# Antibody Fv design against Microbotryum BQ5605_C002g01028

Target, the BQ5605_C002g01028 protein or possibly one domain of it: MELVSKPSRKVVLDKEELSRFVRGSRVKFVRGLGMGEVALVRSGEATWVEAREAVRKGLGGEVVARVG

Starting Fv: VH: EVQLVESGAEVKKPGASVKVSCKASGYTFTSYYMHWVRQAPGQRLEWMGWIDPEDGDTKYSQKFQDRVTITRDTSASTAYMELSSLRSEDTAIYYCARENFDFNYWDPLSFFITLDYWGQGTLVTVSS VL: QSALTQPASVSGSPGQSITISCTGTSSDVGDKEGVSWFQQHPGKAPKLMLYDFTKRASGVSSRFSGSKSGNTASLTISGLQAEDEADYYCSSRDKTGNYVFGGGTKLTVL

Folding the sequences together gives this model.
């Protein structure tokens, strides 16, 4: 697991940025998801959602971590 | 074989409500979102909303959010769309459509979202 | 005007190729989850032809192809046949994930 957001610098993507990110594009200086990776997105205060599911629901949010 | 079979045509008066059903078969009902899309005579297709049949979560178009309710019965593999406070401009064919959302973990470019199967449509006529 | 603009009609003769355009802003077409194309014959439900700009749905003839250039997605039908006469709609998702359809294009085969 690799943290993407840090307390001092959060990576927040809107839905369209997140869509590019899950398709492998670099967004806001963070490399896009690679083969076998998933990312965790915080789209509200209490709940984390997998990044592709966030895109499906039309949501953006803070990219907390990547796993793969 | 994936099939979506909608309920029969309806004739309603202004101010009434209509509830259209969409029975799914040939796939795992709870694994695919269901959408509702309408088409008034001579007009473009117009998206109304979706339901996640697994947990009942919904999203509605801003235009319809005050009047539309989308529900499902997982034991019957059936989705429903109810439109209230009907007006003459609500005369249209109402379609259910299945969302195909998929990806291959080993290929980020495989990610896609589309509407791959459609019901036959339900004509709702609103007249005085 | 809608977010996705299509010509109202196009026409072609049997055997020819025709192209139907679907133009939006960069947020509507550019780097999104893709554009889908639907064929609708009179009195019938829409049928998915292409998705993600260029991918053909199962069972769709290779005469149907798609492309993207800038803010425009295109559907090309080669070897035009009488049964291709129908309405064609493009679709995509807006910034909040709501589905948007183009105004539709009536294809006439002369």
């Amino acid at each position: 697991m690799e943290l993407v957001s840090k307390p001092s610098r959060k990576v927040v993507l809107d839905k369209e940025e997140l869509s590019r990110f899950v398709r492998g594009s670099r967004v806001k200086f963070v490399r896009g998801l690679g083969m076998g990776e998933v990312a965790l997105v915080r789209s509200g205060e209490a709940t984390w959602v997998e990044a592709r599911e966030a895109v499906r629901k039309g949501l953006g949010g803070e990219v907390v971590a990547r796993v793969g | 074989e994936v099939q979506l079979v909608e309920s029969g045509a309806e004739v309603k008066k202004p101010g009434a409500s209509v509830k259209v059903s969409c029975k799914a078969s040939g796939y795992t009902f709870t694994s695919y979102y269901m959408h509702w899309v309408r088409q008034a005579p001579g007009q473009r297709l117009e998206w109304m909303g979706w339901i996640d049949p697994e947990d009942g979560d919904t999203k509605y178009s801003q235009k319809f959010q005050d009047r539309v309710t989308i529900t499902r019965d997982t034991s019957a593999s059936t989705a429903y769309m109810e439109l209230s406070s009907l007006r003459s401009e609500d005369t249209a064919i109402y379609y259910c459509a299945r969302e195909n959302f998929d990806f291959n973990y080993w290929d980020p470019l495989s990610f896609f979202i589309t509407l791959d199967y459609w019901g036959q449509g339900t004509l709702v006529t609103v007249s005085s | 005007q809608s977010a996705l603009t299509q010509p109202a009609s196009v026409s072609g003769s049997p055997g020819q190729s025709i192209t139907i355009s679907c133009t939006g802003t960069s947020s509507d077409v550019g780097d999104k989850e893709g554009v889908s194309w639907f064929q609708q014959h009179p009195g019938k439900a829409p049928k998915l032809m292409l998705y993600d700009f260029t991918k053909r749905a199962s069972g769709v003839s290779s005469r149907f192809s798609g492309s993207k250039s800038g803010n425009t997605a295109s559907l090309t039908i080669s070897g035009l046949q009488a049964e291709d006469e129908a309405d064609y709609y493009c679709s995509s998702r807006d910034k909040t994930g709501n589905y948007v359809f183009g105004g539709g294009t009536k294809l006439t085969v002369l």

Binder residues are marked HC (heavy chain) or LC (light chain) and numbered sequentially along each chain; unmarked residues are the target's. All structures and outcomes here were computed, and none was measured.

The site comprised two largely basic helical stretches, Lys15 to Arg23 and Arg52 to Lys57, and a loop around Met35 and Gly36. CDR-H3 lay across all three, while acidic binder residues formed salt bridges with Lys15, Arg23, Arg56 and Lys57.

## 1. LC Ser27Asn

Taken alone, the LC Ser27Asn variant was predicted to bind less tightly than the running best, the starting Fv. The CDR-L1 serine had only grazed Glu16, and asparagine found no stable partner. LC Glu33 also traded its hydrogen bond with Ser19 for one with Arg23, suggesting an indirect effect.

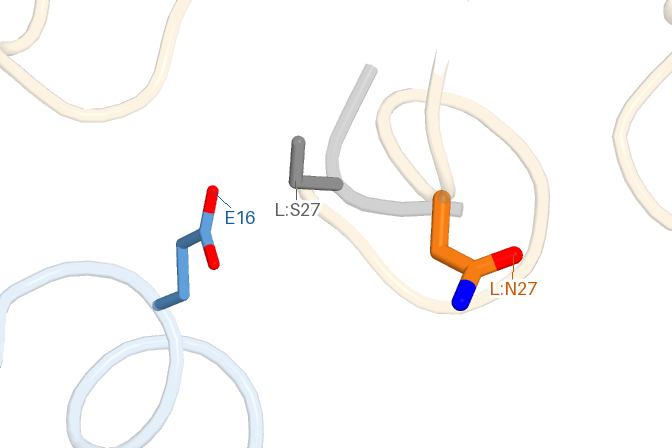
LC Ser27Asn near Glu16, with the old side chain gray, the new one orange and target residues blue. Dashes in these pictures mark polar contacts in a single prediction; the text goes by what most predictions agree on, which may be fewer bonds.

## 2. LC Arg93Lys

Benchmarked against the running best, LC Arg93Lys ranked far lower for predicted binding. The CDR-L3 arginine had rested against Arg56 and hydrogen-bonded to the backbone of Val55 and Arg56; the variant could not be placed reliably. Lysine kept the charge but probably lacked the reach and multiple donors of the guanidinium group.

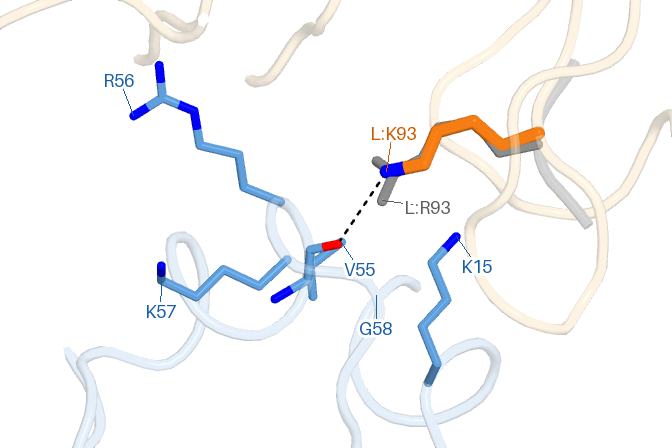
LC Arg93Lys with Lys15, Val55, Arg56 and Lys57.

## 3. HC Pro108Leu and HC Leu109Tyr

Modelled binding with HC Pro108Leu and HC Leu109Tyr worsened. In CDR-H3, the proline had nestled against Arg23, Gly34 and Met35, whereas its replacement reached only Met35. Tyrosine gave up the neighboring contact with Arg23. Either loss could have been responsible.

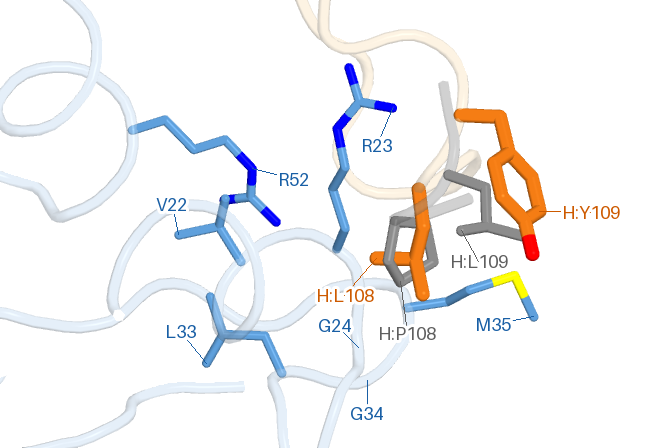
HC Pro108Leu and HC Leu109Tyr with Arg23, Gly34 and Met35.

## 4. HC Tyr33His

The HC Tyr33His variant's predicted binding fell far short of the running best. The CDR-H1 tyrosine had hydrogen-bonded to both Glu53 and Lys57. Histidine touched Arg56 and Lys57 but made neither bond, probably because it could not put a polar group where the hydroxyl had been.

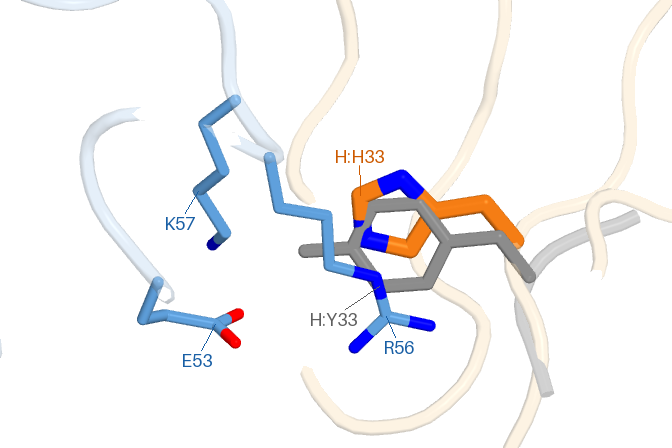
HC Tyr33His with Glu53, Arg56 and Lys57.

## 5. HC Pro108Ile and LC Lys95Thr

In the model, HC Pro108Ile with LC Lys95Thr rendered the binder much less sticky toward the target. No trustworthy binding mode emerged. The pair replaced both the ring beside Arg23, Gly34 and Met35 and a CDR-L3 lysine that lay against Glu16, so this trial could not apportion the loss.

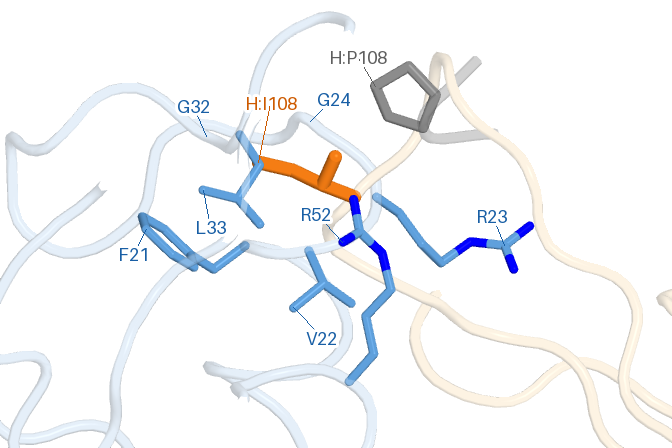
HC Pro108Ile, overlaid on the earlier design's pose, with Val22, Arg23 and Gly24.

## 6. HC Tyr105Leu and HC Leu109Gly

For predicted binding, HC Tyr105Leu with HC Leu109Gly made the binder superior to the running best. At HC position 105, leucine kept the backbone hydrogen bond with Gly36 but no longer touched Val38. At HC position 109, side-chain packing on Arg23 gave way to a hydrogen bond from the glycine backbone. Glycine may have let the loop settle closer, though neither mutation was tested alone. Both were carried forward in the new running best.

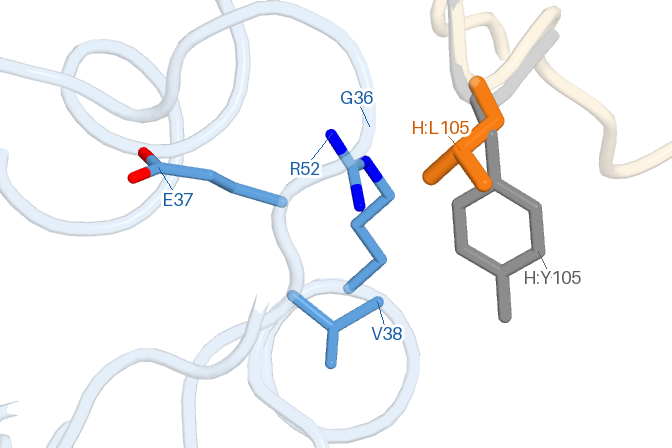
HC Tyr105Leu with Gly36, Glu37, Val38 and Arg52.

## 7. LC Arg93Leu

On its own, LC Arg93Leu was expected to bind less tightly than the running best. Leucine only brushed Lys15 and could not hydrogen-bond to the Val55 and Arg56 backbone. Removing a positive charge near Lys15 and gaining a salt bridge between HC Asp52 and Lys57 apparently did not compensate. The contacts did not explain why lysine had cost more.

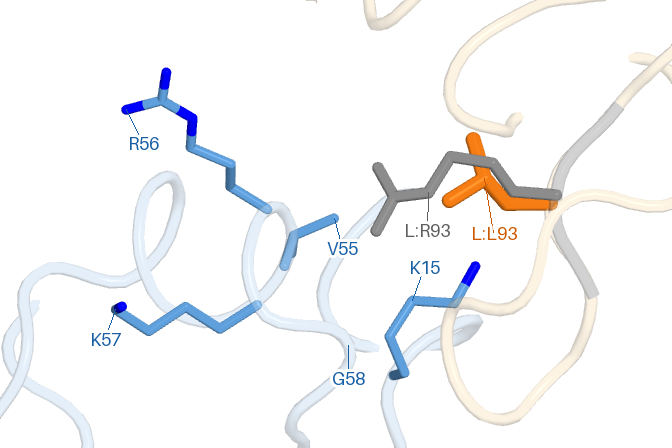
LC Arg93Leu with Lys15, Val55, Arg56 and Lys57.

## 8. HC Phe103Glu and LC Arg93Leu

Set against the running best, HC Phe103Glu with LC Arg93Leu ranked far lower for computed binding. The complex had no dependable pose. Since the LC mutation alone had cost less, the CDR-H3 change probably added to the damage: Arg52 may have been better served by an aromatic face than by an opposite charge.

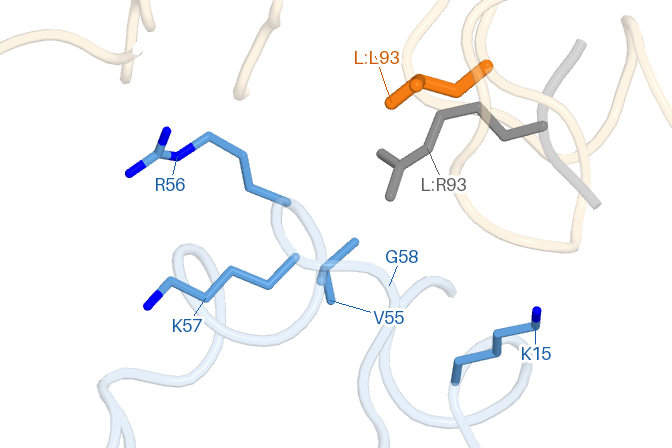
LC Arg93Leu, one of the two mutations, with Lys15, Val55, Arg56 and Lys57.

## 9. HC Phe101Arg

Predicted binding with HC Phe101Arg improved. The CDR-H3 phenylalanine had packed against Arg52 and Arg56. After the change, the backbones of both HC Arg101 and HC Asn100 hydrogen-bonded to Arg56, and HC Ile113 reached Val55. A positive charge seemed an unlikely fit for this basic patch, but the new bonds involved the binder's main chain, suggesting that the loop had reseated. The mutation was kept in the new running best.

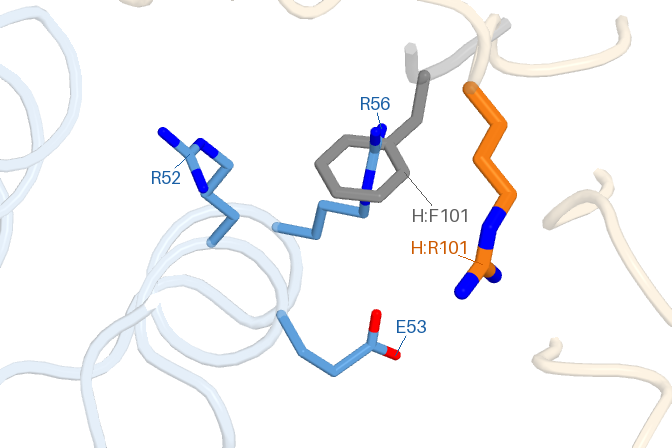
HC Phe101Arg with Arg52, Glu53 and Arg56.

## 10. HC Phe111Lys

The HC Phe111Lys variant's modelled binding underperformed the running best by a wide margin. The CDR-H3 phenylalanine had sat among Val22, Arg23, Arg52 and Val55, joining both helices, and without it no reliable complex was found. Lysine presumably filled this pocket poorly and brought a positive charge between two arginines.

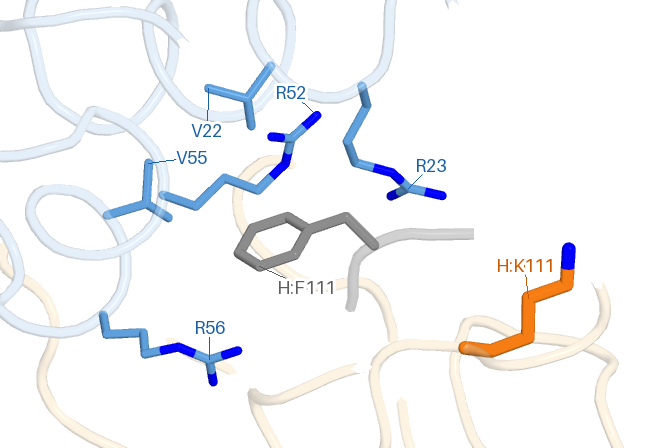
HC Phe111Lys, overlaid on the earlier design's pose, with Val22, Arg23, Arg52 and Val55.

## 11. HC Tyr33Trp

By prediction, HC Tyr33Trp left the binder far less sticky toward the target. Tyrosine had both packed against and hydrogen-bonded to Glu53 and Lys57; the variant's placement was uncertain. With rings both smaller and larger faring badly, the position appeared to need tyrosine's shape and hydroxyl.

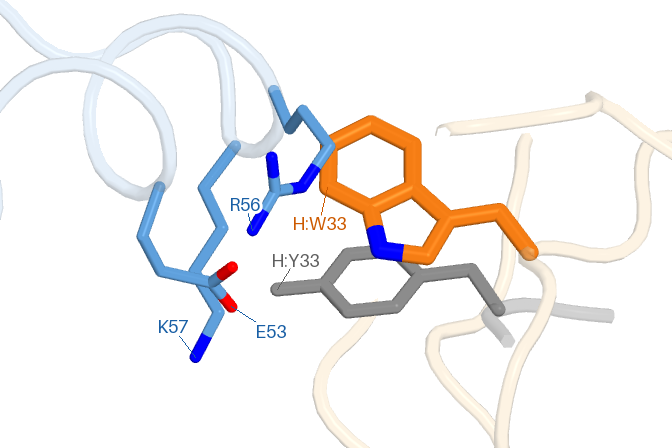
HC Tyr33Trp with Glu53, Arg56 and Lys57.

## 12. HC Asn100His

In terms of expected binding, HC Asn100His made the binder far inferior to the running best. It yielded no credible pose. This CDR-H3 asparagine had bonded to Arg56 only through its backbone, so the contacts did not explain the loss; its side chain may have supported the loop's shape.

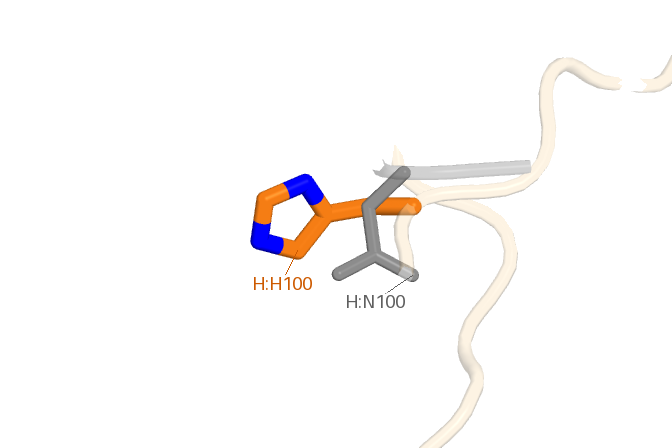
HC Asn100His, overlaid on the earlier design's pose, with no target residue close enough to be drawn.

## 13. HC Gly109Lys and LC Lys95Arg

Together, HC Gly109Lys and LC Lys95Arg were predicted to bind far less tightly than the running best. The variant could not be docked with confidence. By then the glycine had been hydrogen-bonding to both the backbone and side chain of Arg23, which lysine might have crowded or repelled. The LC mutation kept the charge beside Glu16, but its effect could not be separated out.

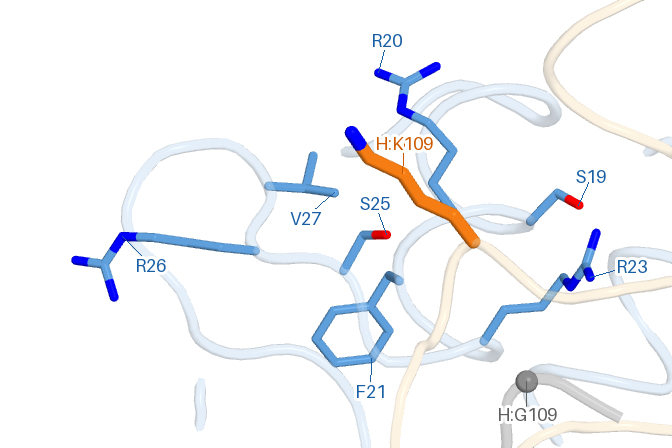
HC Gly109Lys, overlaid on the earlier design's pose, with Ser19, Arg20, Arg23 and Arg26.

## 14. HC Pro108Ile

Compared with the running best, HC Pro108Ile ranked far lower for predicted binding. Even without the LC mutation of trial 5, it gave no reliable pose. Proline's compact ring probably both fitted against Arg23, Gly34 and Met35 and constrained the loop in a way isoleucine could not.

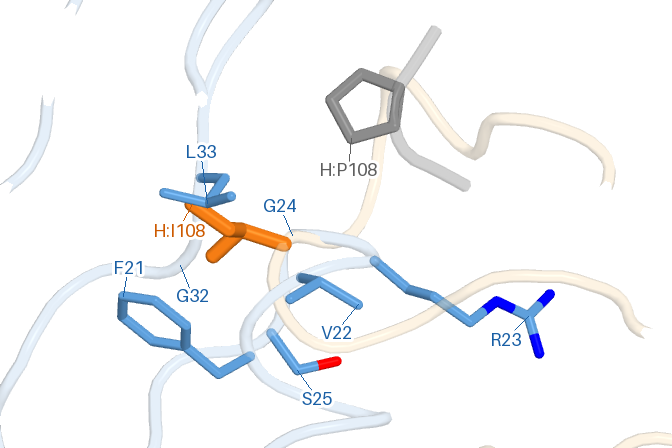
HC Pro108Ile, overlaid on the earlier design's pose, with Val22, Arg23 and Gly24.

## 15. HC Pro108Lys

Computed binding with HC Pro108Lys worsened sharply. Again the model could not settle on a complex. Repulsion from Arg23 may have contributed, but uncharged replacements had also done poorly, pointing to loss of the proline ring as the shared cause.

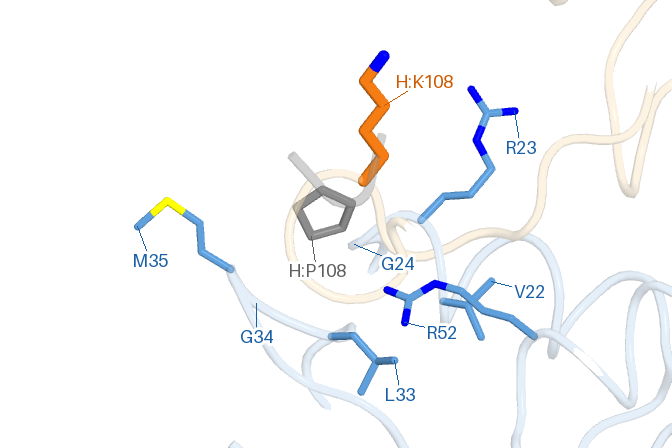
HC Pro108Lys, overlaid on the earlier design's pose, with Arg23, Gly34 and Met35.

## Final design

The overall best came from trial 9 and carried HC Phe101Arg, HC Tyr105Leu and HC Leu109Gly. It was predicted to bind far better than the starting Fv, with a confidently modelled interface.

Final Fv: VH: EVQLVESGAEVKKPGASVKVSCKASGYTFTSYYMHWVRQAPGQRLEWMGWIDPEDGDTKYSQKFQDRVTITRDTSASTAYMELSSLRSEDTAIYYCARENRDFNLWDPGSFFITLDYWGQGTLVTVSS VL: QSALTQPASVSGSPGQSITISCTGTSSDVGDKEGVSWFQQHPGKAPKLMLYDFTKRASGVSSRFSGSKSGNTASLTISGLQAEDEADYYCSSRDKTGNYVFGGGTKLTVL

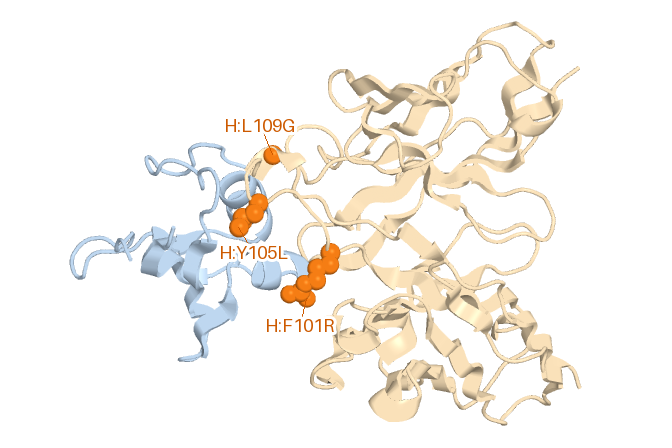
The final complex, with the target pale blue, the binder pale orange and side chains that differ from the start as orange spheres.

## What the target wants from a binder

The predictions favored a CDR-H3 whose backbone hydrogen-bonded to Arg23, Gly36 and Arg56, as seen with HC Arg101 and the HC Leu105 and HC Gly109 pair. They also favored keeping HC Phe111 as an aromatic anchor between the helices, HC Pro108 as a rigid ring beside Met35, HC Asn100 within the loop and probably HC Phe103 against Arg52. Elsewhere, they preferred HC Tyr33 for bonding to Glu53 and Lys57, and LC Arg93 for bonding to the Val55 and Arg56 backbone. Salt bridges from HC Asp57, HC Glu99, LC Glu33 and LC Asp52 persisted but were never tested.

The predictions argued against lysine at HC positions 108 and 111, possibly against bulk at HC position 109, and against seemingly conservative swaps at HC Tyr33 or LC Arg93. On this basic surface, shape and hydrogen-bond geometry appeared to be better guides than charge alone.